# An antibody Fv against a TusA family sulfurtransferase

The starting design is an antibody Fv modelled against a TusA family sulfurtransferase from a Planctomycetaceae bacterium.

Target: MNGRDGVDVDLIPHHDAWDAGDLACGPMLLALKGRLERLALGQVFQLVTRDEGAPVDVPAWCRLTGHRLLRAAHPYYHLERRKD

Starting design: VH: EVQLVESGAEVKKPGASVKVSCKASGYTFTNYVIHWVRQAPGQRLEWMGWIKLKPGKTKYSQKFQDRVTITRDTSASTAYMELSSLRSEDTAIYYCARIETRITSGGRKSPIPVIDYWGQGTLVTVSS VL: QSALTQPASVSGSPGQSITISCTGTSSDSGYVNFVSWFQQHPGKAPKLMLYDVSRRPSGVSSRFSGSKSGNTASLTISGLQAEDEADYYCSSFTLSGKIVFGGGTKLTVL

In silico complex, binder last:
Amino acid sequence: MNGRDGVDVDLIPHHDAWDAGDLACGPMLLALKGRLERLALGQVFQLVTRDEGAPVDVPAWCRLTGHRLLRAAHPYYHLERRKD
Amino acid sequence: EVQLVESGAEVKKPGASVKVSCKASGYTFTNYVIHWVRQAPGQRLEWMGWIKLKPGKTKYSQKFQDRVTITRDTSASTAYMELSSLRSEDTAIYYCARIETRITSGGRKSPIPVIDYWGQGTLVTVSS
Amino acid sequence: QSALTQPASVSGSPGQSITISCTGTSSDSGYVNFVSWFQQHPGKAPKLMLYDVSRRPSGVSSRFSGSKSGNTASLTISGLQAEDEADYYCSSFTLSGKIVFGGGTKLTVL
């Protein structure tokens, strides 16, 4: 669906995407780590997650891992893979 | 093979409106997004807005949102851009352009948008 | 004002290599993760030369290459030819579903 700020998510660019559904943040972030490792440095991943903790947990995970959070508009997150 | 053919040049007076057409061929029209971009003489390219041809949703640049309307006729494979309340500074070449969002990167399906085809441009001159 | 900054002009001699920069910000409207480059000769529509930073569409010479470092994308033209004299624009797709263009760079071949 479109994001909450009226942005058309179909046109938000990304190199790969995953809809994690309502997976709890632990299993979700573990899988996200593996999925991001398949990208080249500087590439962008779209995460879709309905987990209610994601608005806090995804930004925190990005700070911990060094990946850059480009956009956060729950349930949509755009992350840039960084070297660290 | 892919073509975007725009309507002919227009001369308008200040306060009038102009409607430029962009007829597409060589691909499935409704699977893409059409942009409108203008270029005043000697100036940079300036994005005006886009239309997703299915279902017809639009998005406009903040600069133009009060004066621009982008529409389409799917049966004619044609997109339209109408700019109202014309001023002399609207004198420009108006381009339509196609965005392809299908994926070629690493064999994965992801939307990497690219402006791959442009119309020939329509000169709109606004003068008294 | 563009969120993507290009030099106004660059010049080079035939056979040389030149680089055109495109510097953005790390904000939504100014990042360079999806930079495309367009060549525009006078009176012509822009032509896509590179997309996704460094990818060449079919039919574009391998003399044109792209890269990025930090928030700066670069177009490099090697083996400069007279036909390369044109305006060059970078552009990017934003995370709000919009397109931004750089101010353009006029390349002169001397």
């Amino acid at each position: 669906m479109n994001g909450r700020d009226g942005v058309d998510v179909d046109l938000i660019p990304h190199h790969d995407a995953w809809d994690a559904g309502d997976l709890a943040c632990g299993p979700m972030l573990l899988a996200l780590k593996g999925r991001l490792e398949r990208l080249a440095l500087g590439q962008v991943f779209q995460l879709v997650t309905r987990d209610e903790g994601a608005p806090v947990d995804v930004p925190a995970w990005c700070r911990l891992t060094g990946h850059r959070l480009l956009r956060a508009a729950h349930p949509y997150y755009h992350l840039e893979r960084r070297k660290d | 093979e892919v073509q975007l053919v725009e309507s002919g040049a227009e001369v308008k007076k200040p306060g009038a409106s102009v409607k430029v057409s962009c007829k597409a061929s060589g691909y499935t029209f409704t699977n893409y997004v059409i942009h409108w971009v203008r270029q005043a003489p000697g100036q940079r390219l300036e994005w005006m807005g886009w239309i997703k041809l299915k279902p017809g949703k639009t998005k406009y640049s903040q600069k133009f949102q009060d004066r621009v309307t982008i529409t389409r006729d799917t049966s004619a494979s044609t997109a339209y851009m109408e700019l109202s309340s014309l001023r002399s500074e609207d004198t420009a070449i108006y381009y339509c352009a196609r965005i392809e969002t299908r994926i070629t990167s690493g064999g994965r399906k992801s939307p990497i948008p690219v402006i791959d085809y442009w119309g020939q441009g329509t000169l709109v001159t606004v003068s008294s | 004002q563009s969120a993507l900054t290009q030099p106004a002009s660059v010049s080079g001699s035939p056979g040389q290599s030149i680089t055109i920069s495109c510097t953005g910000t790390s904000s939504d409207s100014g990042y360079v993760n999806f930079v495309s480059w367009f060549q525009q000769h006078p009176g012509k529509a822009p032509k896509l030369m590179l997309y996704d930073v460094s990818r060449r569409p079919s039919g574009v010479s391998s003399r044109f290459s792209g890269s990025k470092s930090g928030n700066t994308a670069s177009l490099t033209i090697s083996g400069l030819q007279a036909e390369d004299e044109a305006d060059y624009y970078c552009s990017s797709f934003t995370l709000s579903g919009k397109i931004v263009f750089g101010g353009g760079t006029k390349l002169t071949v001397l």

Numbering is sequential along each chain. Binder residues carry VH or VL, and all others are the target's. Every structure and binding change here is computed, not measured.

The Fv sits on the target loop running from D8 to H15. VH W50 packs on L11, VH P113 and VL F34 meet P13, and CDR-H3 hydrogen-bonds to the backbone of H14. VH K57 and VH K52 pair with D8 and D10, while VL reaches across to V44, L70 and E80. Each round modifies the incumbent, the best design so far.

## 1. VH R108V, VL N33D and VL S96D

VH R108 forms a salt bridge with D16, close to the like-charged R38. VL N33 packs on V44 and hydrogen-bonds to E80 and the G42 backbone. VL S96 has no stable contact.

Predicted binding drops sharply, and the incumbent stays. The variant cannot be placed reliably, so its contacts are unknown. Losing a salt bridge and putting an acid beside E80 are both plausible costs.

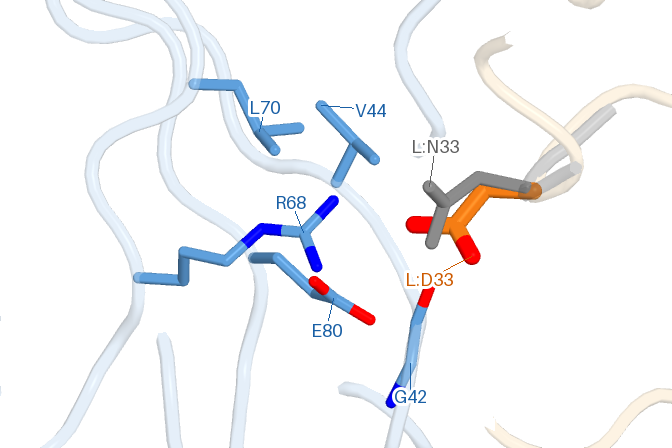
VL N33D, overlaid on the earlier pose near G42, V44 and E80, with the old side chain gray, the new one orange and target residues blue. Each close-up shows one of several predicted models, with close polar atoms joined by dashes; the text follows the consensus of the predictions, so the two can differ.

## 2. VH I99L

VH I99, in CDR-H3, makes no lasting contact. Leucine leaves predicted binding as it is and is not kept. It only grazes L11, while VL N33 and VL F93 lose their packing on V44 and P13.

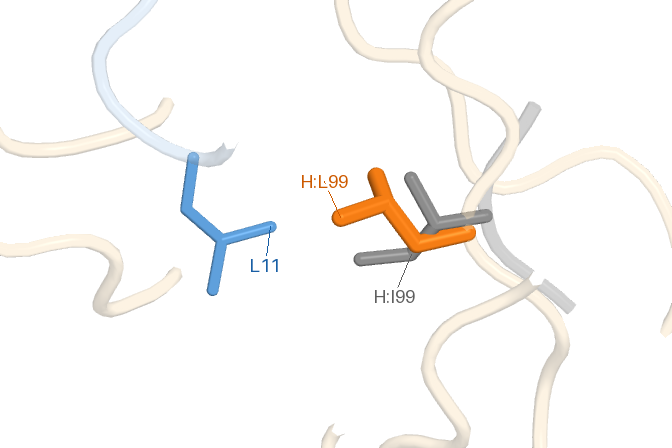
VH I99L beside L11.

## 3. VH P111K and VL G97D

VH P111 packs on H14 and shares a backbone hydrogen bond with it. VL G97, in CDR-L3, brushes L11 and I12.

The variant shows far better predicted binding and becomes the incumbent. VH K111 keeps the H14 contacts, packs on D10 and hydrogen-bonds to its backbone. VL D97 packs on V7 and bonds to the D8 backbone. VH R108 also trades its D16 salt bridge for bonds to Q43 and the R38 backbone. A broader grip on the loop may explain the gain, but neither substitution can claim it alone.

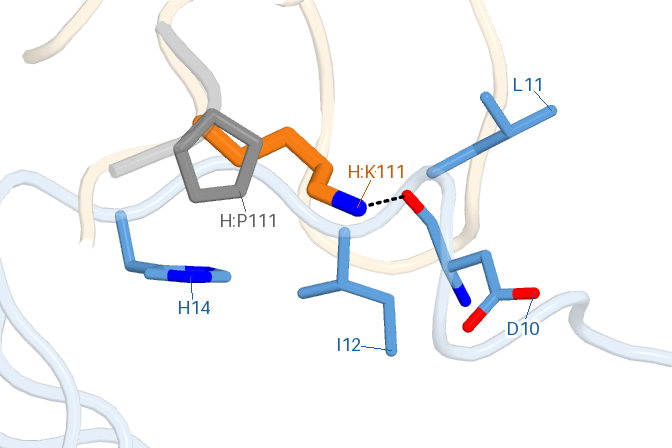
VH P111K with D10, L11, I12 and H14.

## 4. VH T101S

VH T101 lies at the fringe of L11. The binding outlook with serine is likely neutral, so the incumbent stands. The faint contact disappears, suggesting that threonine's methyl group contributes little.

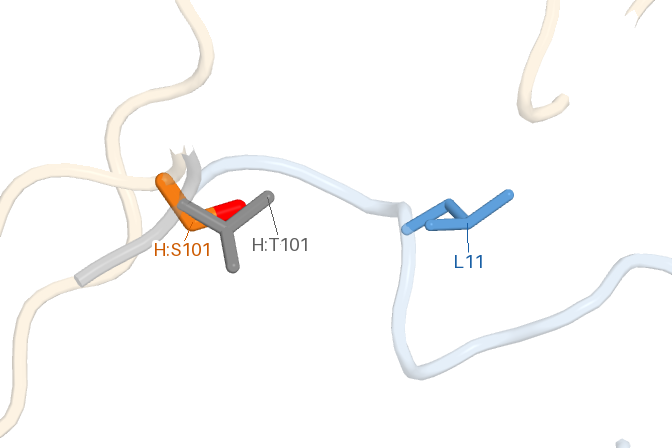
VH T101S near L11.

## 5. VH S110L, VH K111D and VL D52I

VH S110 packs on H15, VH K111 engages D10 and H14, and VL D52 hydrogen-bonds to H15.

The change badly hurts predicted binding and is dropped. VH L110 scarcely reaches H15, VL I52 loses the histidine, and VH D111 holds H14 but not D10. VH R108 also loses its contacts with D16, R38 and Q43. An acid near D10 and the loss of H15's polar partner could each contribute.

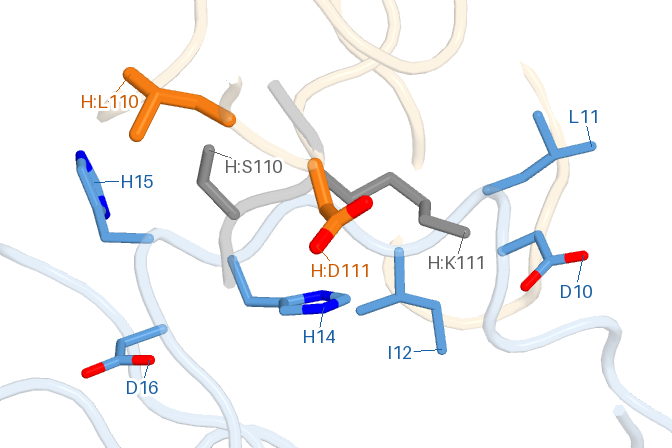
VH K111D and VH S110L along the stretch from D10 to D16.

## 6. VH K109P, VH S110A and VH K111A

VH K109 hydrogen-bonds through its backbone to D16 and A17, VH S110 rests on H15, and VH K111 meets D10 and H14.

Modelled binding holds steady, and the incumbent remains. VH P109 packs on A17 in place of the hydrogen bonds, VH A110 still meets H15, and VH A111 keeps the backbone bond and packing with H14. The lysine's contacts with D10 therefore look dispensable, at least in this combination.

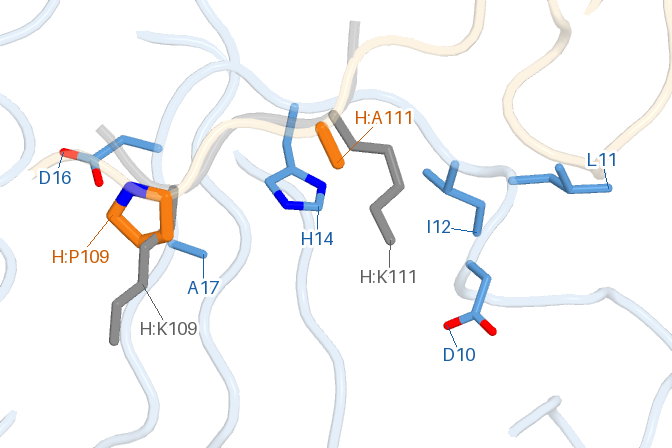
VH K111A and VH K109P with D10, H14, D16 and A17.

## 7. VH T58N

VH T58, in CDR-H2, skims N2. Asparagine leaves expected binding unchanged and is set aside. It makes no stable contact, though VH K57 gains a hydrogen bond to N2. This position seems peripheral.

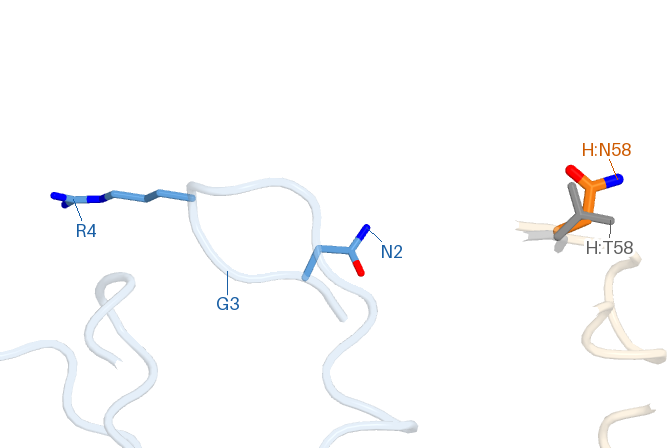
VH T58N near N2, G3 and R4.

## 8. VL Y31N

VL Y31, in CDR-L1, packs on R68 and L70 and hydrogen-bonds to E80.

The variant shows better predicted binding and takes over as incumbent. VL N31 has no lasting contact, while VL L95 gains packing on R71 and VH K109 a backbone bond to H14. Other contacts are lost, including VH R108's bond to Q43, so the contacts do not clearly explain the gain. Perhaps removing the bulky ring lets the Fv settle better.

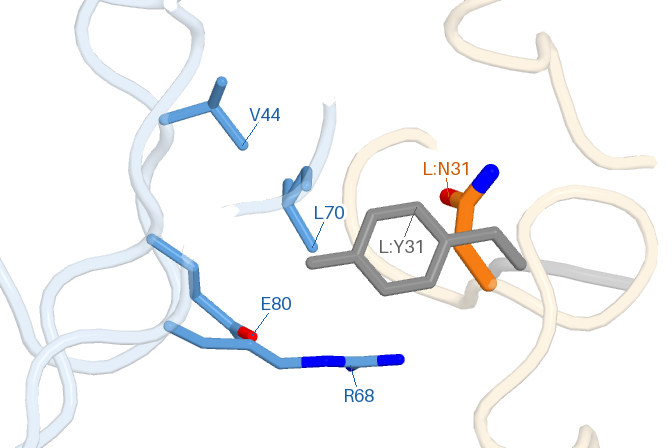
VL Y31N with V44, R68, L70 and E80.

## 9. VH K109L

VH K109 bonds to H14, D16 and A17 through its backbone. Leucine is forecast to be neutral and is not adopted. It preserves those bonds and adds packing on A17, consistent with a position where the side chain matters little.

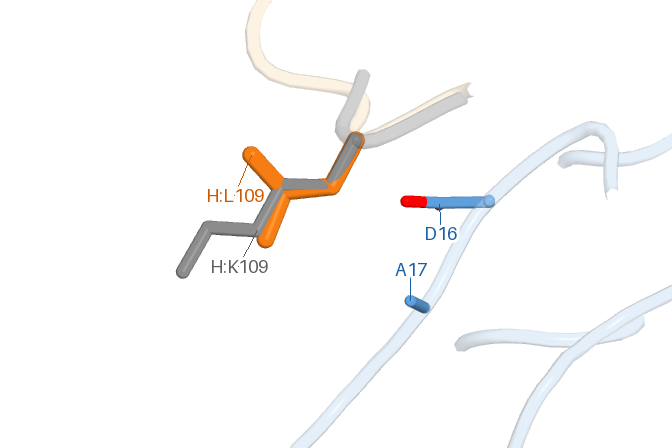
VH K109L beside D16 and A17.

## 10. VL D97F

VL D97 packs on V7 and L11 and bonds to the D8 backbone. The change is neutral for predicted binding, so aspartate stays. The ring packs on L11 and P13 instead, and this nonpolar contact may offset the lost hydrogen bond.

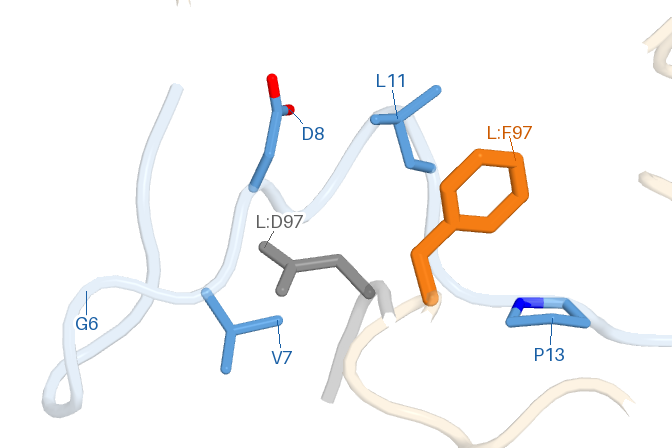
VL D97F among V7, D8, L11 and P13.

## 11. VH K111R

VH K111 holds H14 and meets D10 through both a salt bridge and a bond to its backbone. With arginine, modelled binding stays level, and lysine is retained. Arginine keeps H14 and bonds to the V9 and D10 backbones without the salt bridge, apparently an even trade.

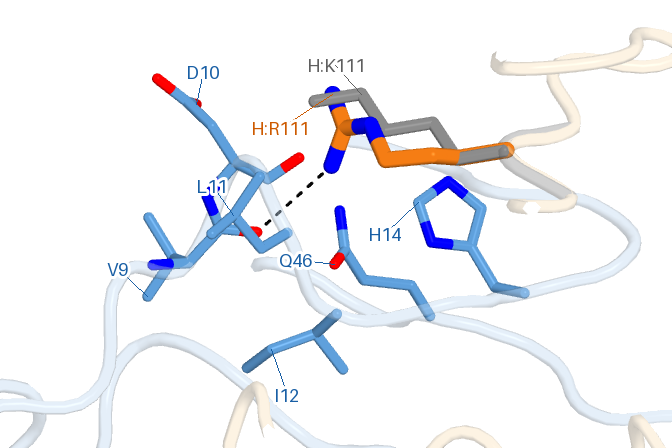
VH K111R with V9, D10 and H14.

## 12. VH K59Q, VH R108H and VL F34Y

VH K59 bonds to the G6 backbone. VH R108 packs on D16 and R38 and bonds to the R38 backbone. VL F34 packs on P13, H14, H15 and V44.

Together the substitutions weaken predicted binding and are discarded. VH Q59 only brushes G6, and VH H108 loses contact. VL Y34 gains a bond to the P13 backbone but leaves H14, and VH K57's salt bridge to D8 goes too. The shorter side chains may lack the necessary reach, though no single cause is isolated.

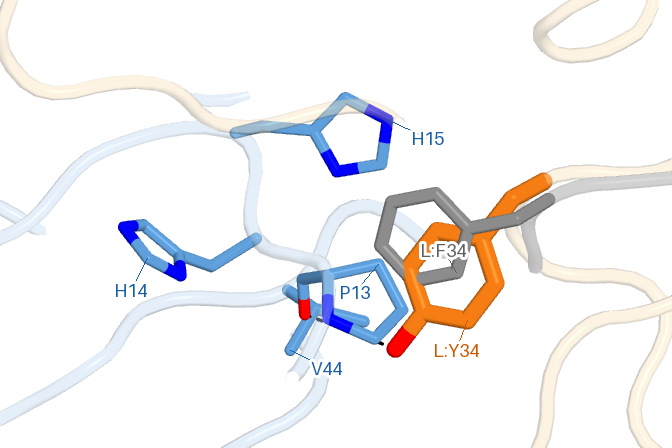
VL F34Y against P13, H14, H15 and V44.

## 13. VH K57S and VH S110I

VH K57 forms a salt bridge with D8, and VH S110 packs on H15. The variant shows unchanged predicted binding and is not kept. Serine hardly reaches D8, while isoleucine still packs on H15. The salt bridge seems expendable here, and tolerance of isoleucine suggests that bulk at VH 110 does not alone explain round 5.

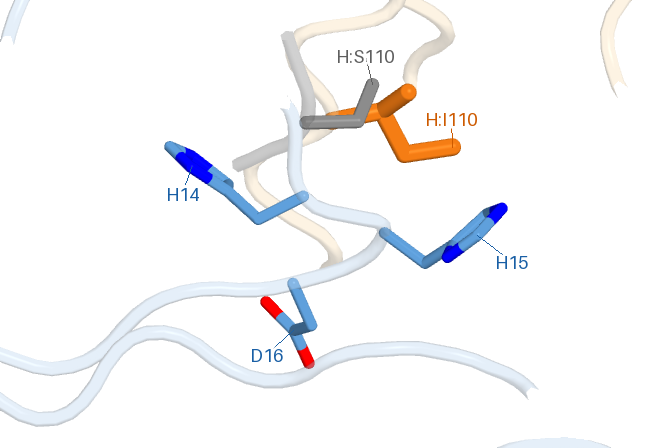
VH S110I beside H14, H15 and D16.

## 14. VH K57R

VH K57 again starts paired with D8. The binding outlook for arginine is likely neutral, and the incumbent holds. The salt bridge persists, as expected when one long, positive side chain replaces another.

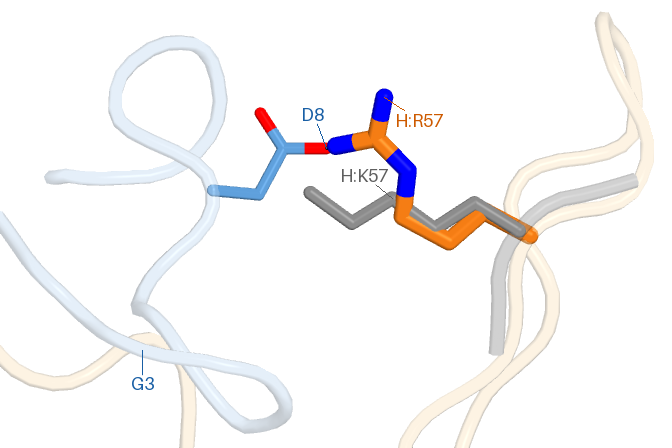
VH K57R near G3 and D8.

## 15. VH W50F

VH W50, in CDR-H2, packs on D8 and L11. The change is neutral for computed binding, so tryptophan stays. Phenylalanine keeps L11 but loses D8, and the VH K57 and VH K59 links to D8 and G6 lapse. A smaller ring appears sufficient to cover the leucine.

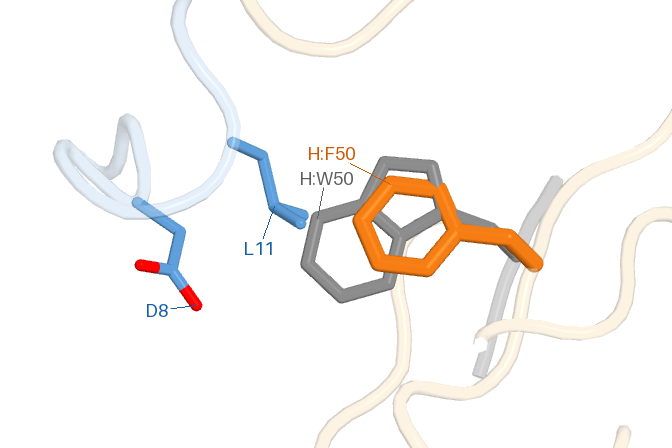
VH W50F with D8 and L11.

## 16. VH I99L, VH P113F and VL V35I

VH P113 packs on P13, while VH I99 and VL V35 have no stable contacts.

Modelled binding rises, and this variant becomes the incumbent. VH F113 spreads over L11, I12 and P13, VH L99 grazes L11, and VL I35 stays off the target. An aromatic ring suits this nonpolar patch, and VH I99L alone was neutral on the starting design. VH P113F is thus the likeliest contributor, although it is never tested alone.

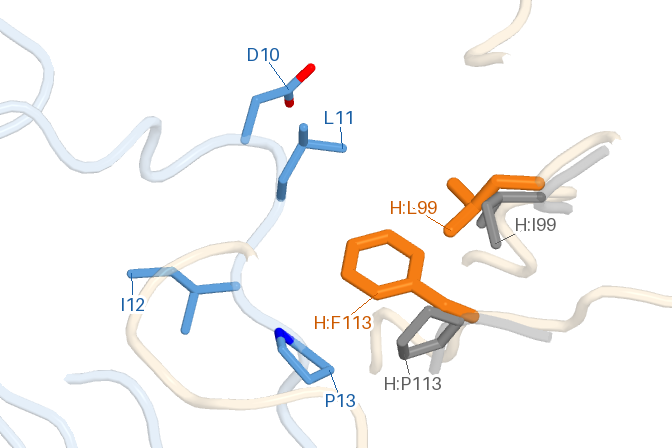
VH P113F and VH I99L with L11, I12 and P13.

## What this target wants

The best design comes from round 16 and carries VH I99L, VH P111K, VH P113F, VL Y31N, VL V35I and VL G97D. It is predicted to bind far better than the start, with a confidently modelled interface.

Final design: VH: EVQLVESGAEVKKPGASVKVSCKASGYTFTNYVIHWVRQAPGQRLEWMGWIKLKPGKTKYSQKFQDRVTITRDTSASTAYMELSSLRSEDTAIYYCARLETRITSGGRKSKIFVIDYWGQGTLVTVSS VL: QSALTQPASVSGSPGQSITISCTGTSSDSGNVNFISWFQQHPGKAPKLMLYDVSRRPSGVSSRFSGSKSGNTASLTISGLQAEDEADYYCSSFTLSDKIVFGGGTKLTVL

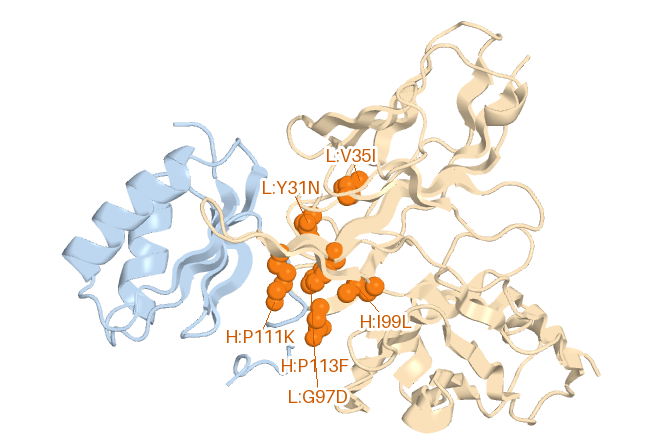
The final complex, with the target pale blue, the binder pale orange and side chains that differ from the start as orange spheres.

The predictions favor nonpolar cover for L11, I12 and P13, supplied here by aromatic rings at VH 50, VH 113 and VL 34. They also favor a CDR-H3 whose backbone lies along H14 to A17, with considerable side-chain freedom at VH 109 to 111. Positive side chains in CDR-H2 complement D8 and D10, though the VH K57 salt bridge appears optional. VL 97 accepts aspartate or phenylalanine, and VL 31 does better with the smaller asparagine than with tyrosine.

The cautions are less certain because each comes from combined substitutions. The predictions favor keeping the long arginine at VH 108 and a hydrogen-bond partner for H15 at VL 52, and avoiding acids at VH 111 and VL 33, which face D10 and E80.